Q: How can a small helical binder hold on to a surface that mixes greasy side chains with hydroxyls and charges? That is the problem posed by this site on ribosome-binding factor A from the Patescibacteria group.

The target sequence: MKGDRLIKLNKELQKAFGAFVERESNKESLITVTRCDISPDLKNVIVFISVFPEDKEDSVIKFLERRKWDAREYIKSRITTRVIPFVDFQIDYGDKNRRHIDSLLKKENL

The starting binder, 84 residues long: SRAERLIEQILRHIALYPENGFPGPGHRLRLLRTLLEVAKKYPKDFTPEQKEIVLAFLRSVAGQPVSEEERRAMVEIARIIRSN

A model of the two together, with the target as the first chain:
Amino acid sequence: MKGDRLIKLNKELQKAFGAFVERESNKESLITVTRCDISPDLKNVIVFISVFPEDKEDSVIKFLERRKWDAREYIKSRITTRVIPFVDFQIDYGDKNRRHIDSLLKKENL
Amino acid sequence: SRAERLIEQILRHIALYPENGFPGPGHRLRLLRTLLEVAKKYPKDFTPEQKEIVLAFLRSVAGQPVSEEERRAMVEIARIIRSN
Repeated sequence: MKGDRLIKLNKELQKAFGAFVERESNKESLITVTRCDISPDLKNVIVFISVFPEDKEDSVIKFLERRKWDAREYIKSRITTRVIPFVDFQIDYGDKNRRHIDSLLKKENL
Repeated sequence: SRAERLIEQILRHIALYPENGFPGPGHRLRLLRTLLEVAKKYPKDFTPEQKEIVLAFLRSVAGQPVSEEERRAMVEIARIIRSN
């Protein structure tokens, strides 16, 4: 699959997994699907998440890993690919949020 | 402190919202309700910069269609942040 279509598919997957997680999450934490990384052969997807509060990360990961087959079943009706990827959940340890905060503050000052 | 850590964490989740195309129905409402819970519990612990980040976020959301539930949460968050 060409790179532009992989980017679009990752965005579709992010929305689908976000809906799954929202439906399945407990009330103790906020779980945000931040990005997806589907393999070029479409057989595997890594779903990256952020968890609030952070001390719930381990319990959330354990919970989602026990639901990965349910997550795969959920996305079957929400994507149009011939191959439905196997799912893995990981914590997003990226430090990418600082630029967005700076953008919000700059809009306020302009 | 616990207040400082939780406020910093929720602000990181706020930073994910408008530029990343937050997925799934109801996620924005859940984020707003979570922010409201933090603001209710720690109304005096937001720094001036953190208050500005929250209000900027609310203005960004207000520029989009919002549900009645989202609107109620946004109004209450703003009230707490401006009053403390």

A: It has to cover the nonpolar groups while giving the polar ones partners. All structures and binding outcomes here are computed predictions rather than measurements. At the start, binder Leu6, Gln9, Ile10 and His13 in helix 1 join Thr34 and Val38 in helix 2 around target Phe52. Binder His13 and His27 hydrogen-bond to target Thr32, while binder Arg12 and Arg30 form salt bridges with target Glu54 and Glu22, respectively. Each variant is compared with the incumbent, the best design so far.

Q: What happens with valine in place of Leu6 and lysine in place of His13?

A: The variant ranks far worse. Leu6 rests against target Phe52, and His13 lies across target Leu30, Ser50, Val51 and Phe52. The new complex has no reliable predicted arrangement, so contacts cannot show which change matters.

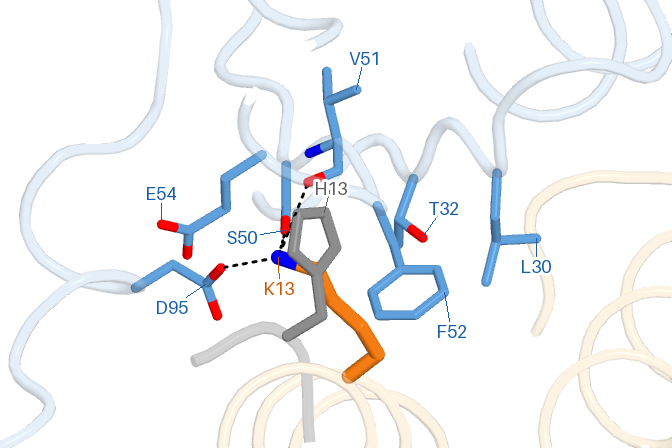
Lysine in place of His13, near target Leu30, Thr32 and Phe52, with the old side chain gray, the new one orange and target residues blue. Throughout, dashed lines are the polar contacts of just the one model drawn; a bond that most other predictions lack is treated as absent in the text.

Q: And tyrosine in place of Arg12?

A: That is a predicted loss. Tyrosine hydrogen-bonds to target Asp92 and touches Asp95, but the salt bridge to Glu54 goes, and binder Pro23 leaves target Gln14 and Lys15. A positive charge may suit this acidic neighborhood better.

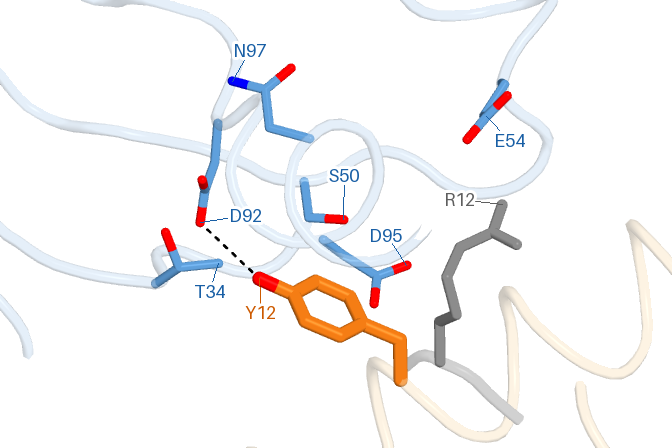
Tyrosine in place of Arg12, with target Glu54, Asp92 and Asp95.

Q: What about glutamate in place of Leu6, with serine in place of Leu11?

A: The pair comes out far behind in the prediction. Glutamate still meets target Phe52, while serine loses Leu11's faint contact with target Ile101. A carboxylate against an aromatic ring could be costly, as could a less stable helix 1, but the two are not separated.

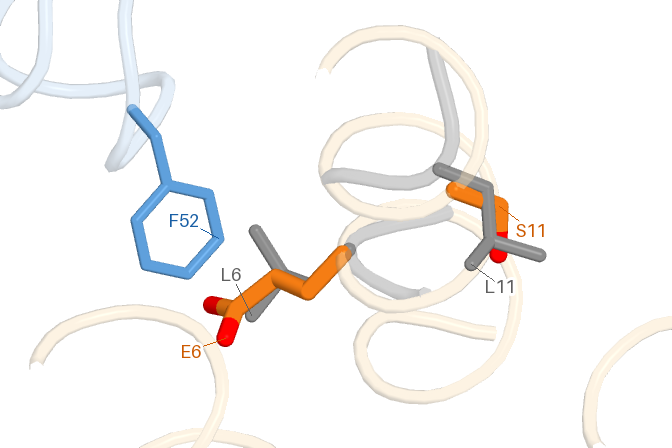
Glutamate in place of Leu6 and serine in place of Leu11, with target Phe52 and the old binder overlaid on the new pose.

Q: Arginine in place of Pro25, and valine in place of Ile53?

A: The prediction is essentially level, and the starting design stays. Pro25 in helix 2 touches target Ala19, and Ile53 in helix 3 grazes target Leu105. Neither replacement keeps a lasting contact, suggesting that these contribute little.

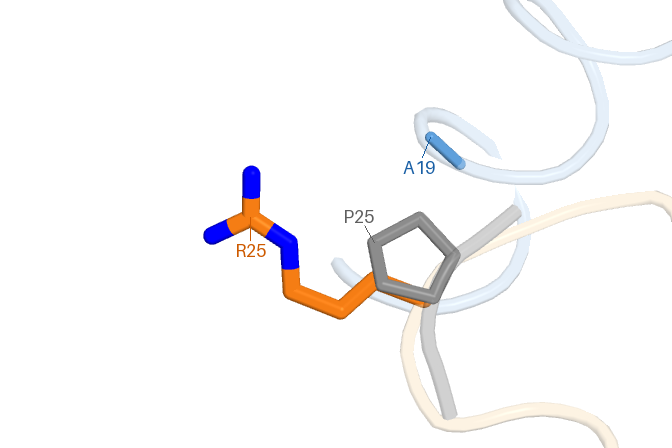
Arginine in place of Pro25, with target Ala19.

Q: How does tryptophan in place of Leu6 fare alongside asparagine in place of Arg30?

A: It ranks worse. Tryptophan covers target Phe52 and reaches Pro53. In helix 2, the short asparagine loses the salt bridge and only skims target Glu22, Ser25 and Leu30. Either change could be responsible.

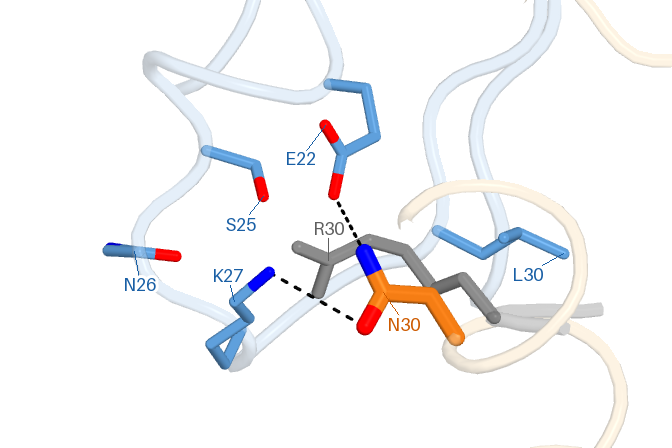
Asparagine in place of Arg30, with target Glu22, Ser25 and Leu30.

Q: What of alanine in place of Tyr17, with leucine in place of Arg30?

A: The predicted effect is negative. Binder position 17, in helix 1, has no persistent target contact either way. The new leucine lies against target Lys27 and Leu30 but cannot pair with Glu22, which instead bonds to the backbone of binder Gly26. Losing the salt bridge may hurt, though removing tyrosine could also affect the fold.

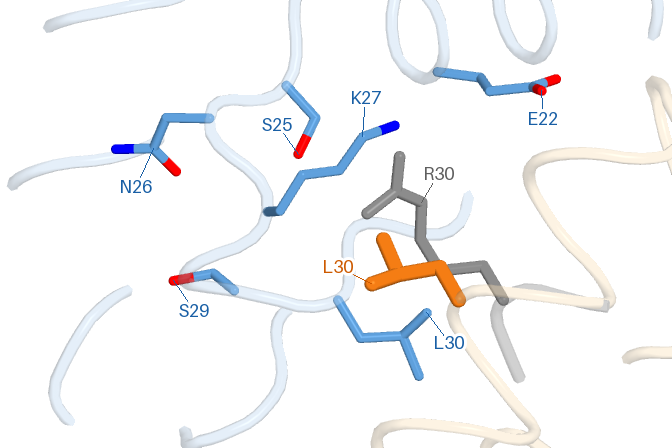
Leucine in place of Arg30, with target Glu22, Lys27 and Leu30.

Q: Threonine in place of Leu31?

A: The ranking hardly moves, and the change is not kept. This helix 2 position goes from brushing target Leu30 to resting on it, while binder Pro23 loses target Lys15.

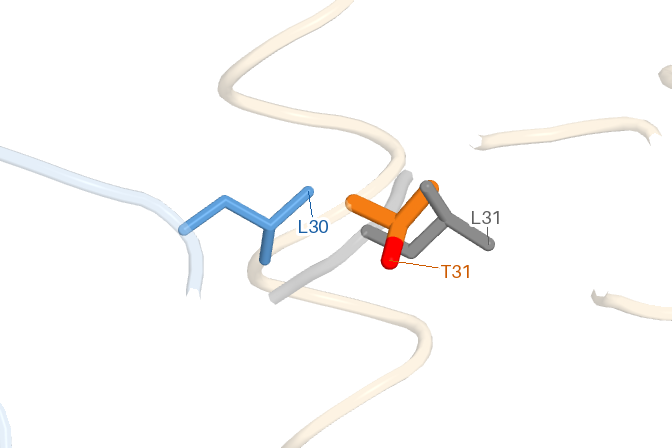
Threonine in place of Leu31, with target Leu30.

Q: What does arginine in place of Gln9 do?

A: It is predicted to destabilize the complex. Glutamine hydrogen-bonds to the backbone of target Glu54. Arginine still touches target Phe52 and Glu54, but bonds to the Val51 backbone instead and adds a salt bridge with Glu57. The original bond's geometry may be worth more than the extra charge pair.

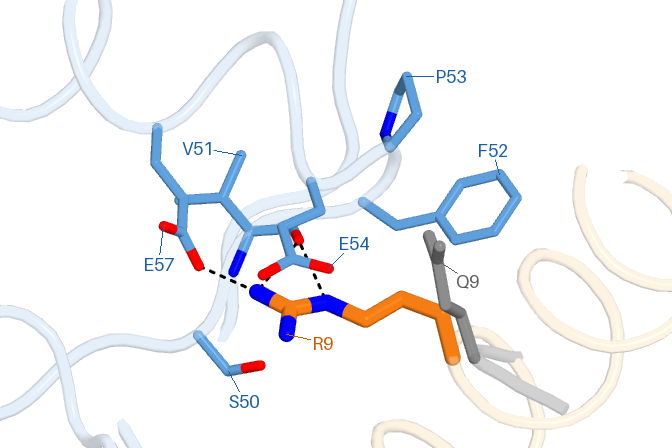
Arginine in place of Gln9, with target Val51, Phe52, Glu54 and Glu57.

Q: Phenylalanine in place of Pro25, together with tyrosine in place of Leu31?

A: That brings a large predicted loss. Phenylalanine gives up target Ala19. Tyrosine contacts target Leu30 and hydrogen-bonds to Thr32, while binder His27 loses its own bond to that threonine. Competition for the hydroxyl is plausible, although neither change is isolated.

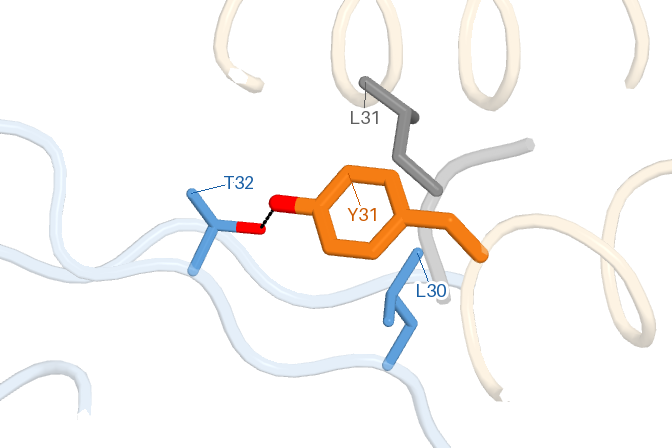
Tyrosine in place of Leu31, with target Leu30 and Thr32.

Q: And valine in place of Thr34?

A: Valine comes out behind in the prediction. It swaps a hydroxyl for a methyl and still touches target Phe52, but binder Val38 loses that ring. Despite new contacts elsewhere, the fit around the ring may suffer.

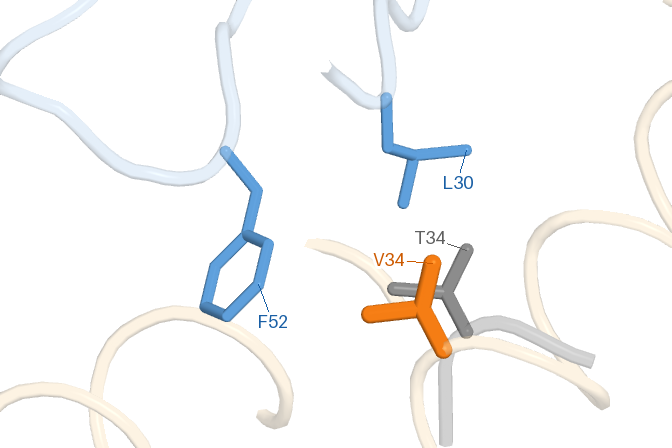
Valine in place of Thr34, with target Leu30 and Phe52.

Q: Tyrosine in place of Arg30?

A: This variant ranks far worse. Arginine engages target Glu22 and Leu30, whereas the tyrosine variant cannot be placed on the target with confidence. A bulky neutral ring may fit poorly, but no dependable contacts confirm it.

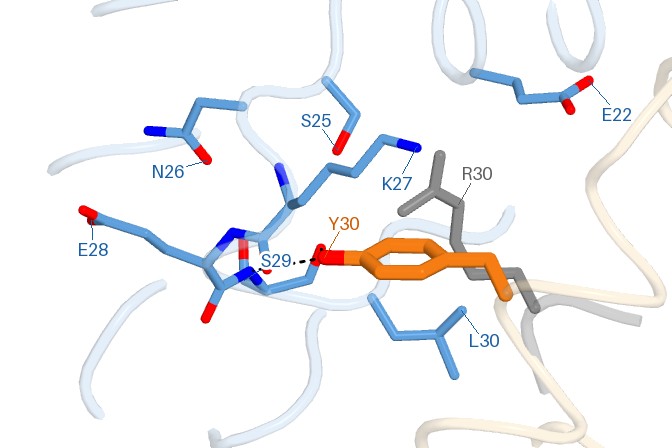
Tyrosine in place of Arg30, with target Glu22, Lys27 and Leu30.

Q: What about histidine in place of Arg30, with proline in place of Ile53?

A: The pair comes out ahead in the prediction and becomes the incumbent, so both changes carry forward. Histidine stays against target Glu22 and Leu30, replacing the salt bridge with a hydrogen bond to Glu22. Proline drops the marginal contact with target Leu105. A compact partner for the glutamate may help, but proline could also reshape helix 3, so the credit belongs to the pair.

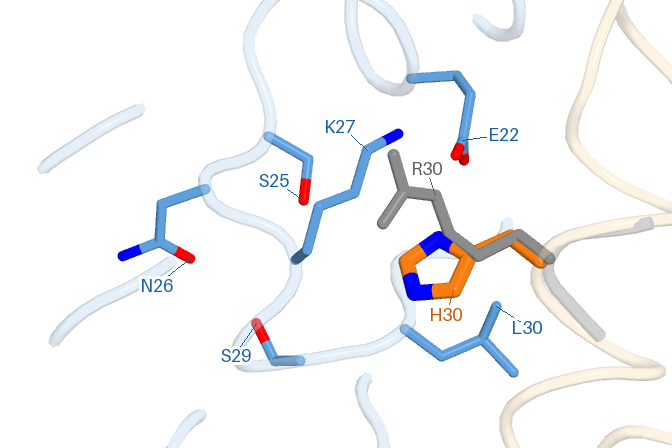
Histidine in place of Arg30, with target Glu22, Lys27 and Leu30.

Q: On this incumbent, what does arginine in place of Gln9 do?

A: The predicted effect is strongly negative. Arginine again trades the backbone bond at target Glu54 for one at Val51 and a salt bridge with Glu57. Binder His30 also stops nestling against target Glu22, and binder Pro25 leaves target Ala19, suggesting that the disturbance reaches helix 2.

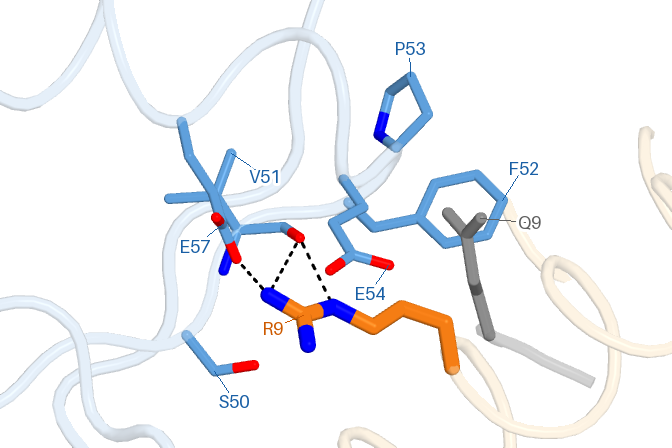
Arginine in place of Gln9, with target Val51, Glu54 and Glu57.

Q: Valine in place of Leu6, by itself?

A: It falls far behind in the prediction. Both residues touch target Phe52, so the contacts do not explain the drop. Valine is shorter and less favorable in a helix, and may cover the ring less well.

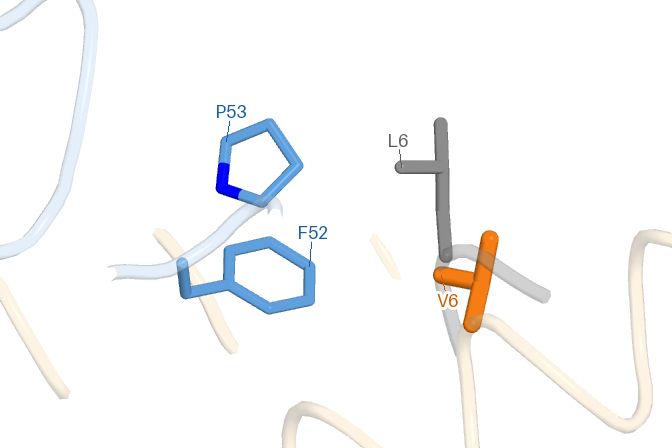
Valine in place of Leu6, with target Phe52 and Pro53.

Q: And lysine in place of Leu6?

A: Lysine gives a predicted loss, smaller than valine's. It also keeps the contact with target Phe52. Its long hydrocarbon stem may partly imitate leucine, though it brings a charge to a nonpolar patch.

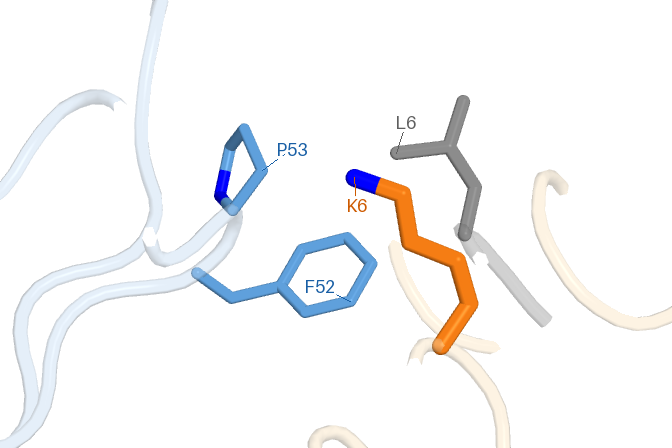
Lysine in place of Leu6, with target Phe52 and Pro53.

Q: Isoleucine in place of Leu16?

A: This change is predicted to stabilize the complex, and it joins the incumbent. In the preceding incumbent, this helix 1 leucine touches only target Thr34, whereas isoleucine reaches Thr32 too. Binder His13 settles against target Thr32 and binder His27 against target Glu22, while binder Pro25 loses target Ala19. Branching nearer the backbone may fit the threonine surface more snugly.

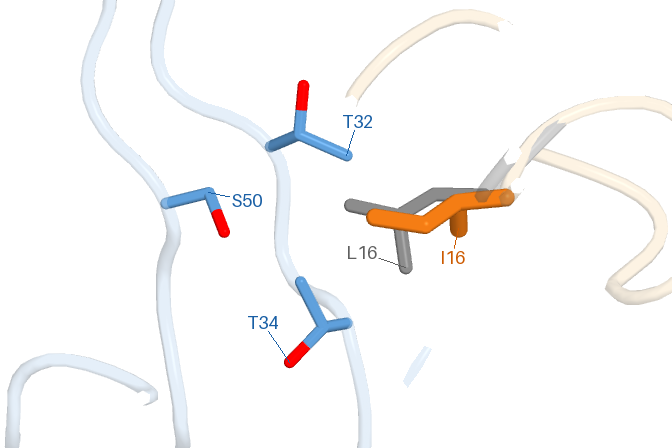
Isoleucine in place of Leu16, with target Thr32, Thr34 and Ser50 and the old binder overlaid on the new pose.

Q: Leucine in place of Ala56?

A: The predicted effect is about neutral, so alanine stays. Neither side chain at this helix 3 position holds a contact with the target.

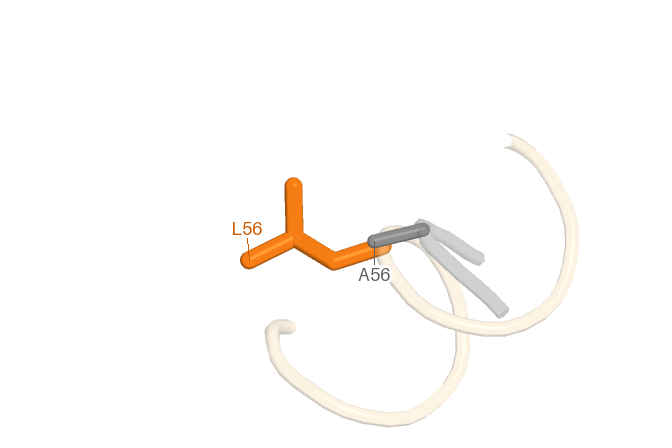
Leucine in place of Ala56, with no target residue near enough to draw.

Q: What if arginine in place of Gln9 accompanies leucine in place of Ala56?

A: The combination ranks far worse. Leucine still has no lasting target contact, and arginine again bonds to target Val51 and Glu57. Binder Arg12 switches its salt bridge from target Glu54 to Asp92, and binder His30 no longer lies against target Glu22. Since leucine alone is neutral, arginine is the likely cause.

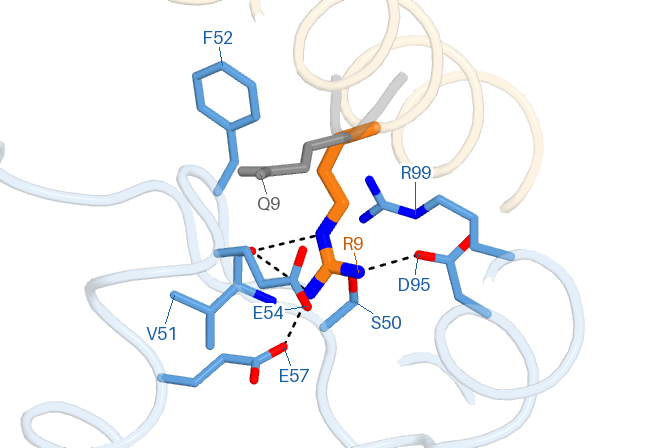
Arginine in place of Gln9, with target Val51, Phe52, Glu54 and Glu57.

Q: Which design is best overall?

A: The one carrying Ile16, His30 and Pro53. It ranks far better than the start, and its interface is predicted with confidence.

Its sequence: SRAERLIEQILRHIAIYPENGFPGPGHRLHLLRTLLEVAKKYPKDFTPEQKEPVLAFLRSVAGQPVSEEERRAMVEIARIIRSN

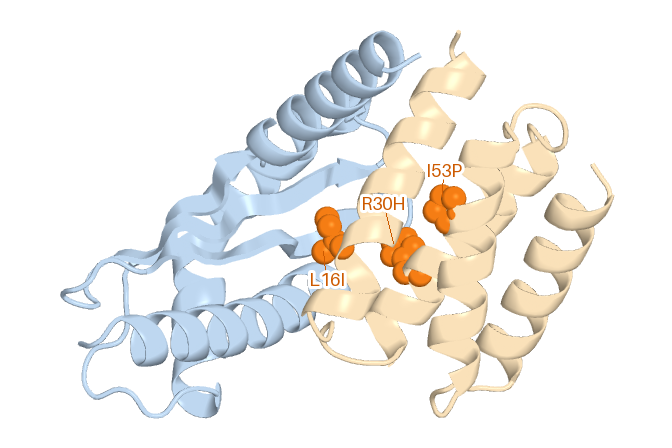
The whole final complex, with the target pale blue, the binder pale orange and side chains that differ from the start as orange spheres.

Q: What does this target want from a binder?

A: The predictions favor enclosing target Phe52 with binder Leu6, Ile10, Thr34 and Val38, with leucine preferred at position 6 and threonine over valine at 34. Beside that patch they favor well-placed polar groups: binder Gln9 for the backbone of target Glu54, binder Arg12 for its charge, and binder His13 and His27 for target Thr32. Isoleucine at 16 suits target Thr32 and Thr34. Binder position 30 appears to need a side chain that bonds to target Glu22 while touching Leu30, as arginine and histidine do, although histidine's gain is seen only alongside Pro53.

The predictions argue against valine or lysine at binder position 6, arginine at 9, and tyrosine at 12 or 30. Added contacts are no guarantee of a predicted gain, especially when they displace a hydrogen bond or salt bridge already in place.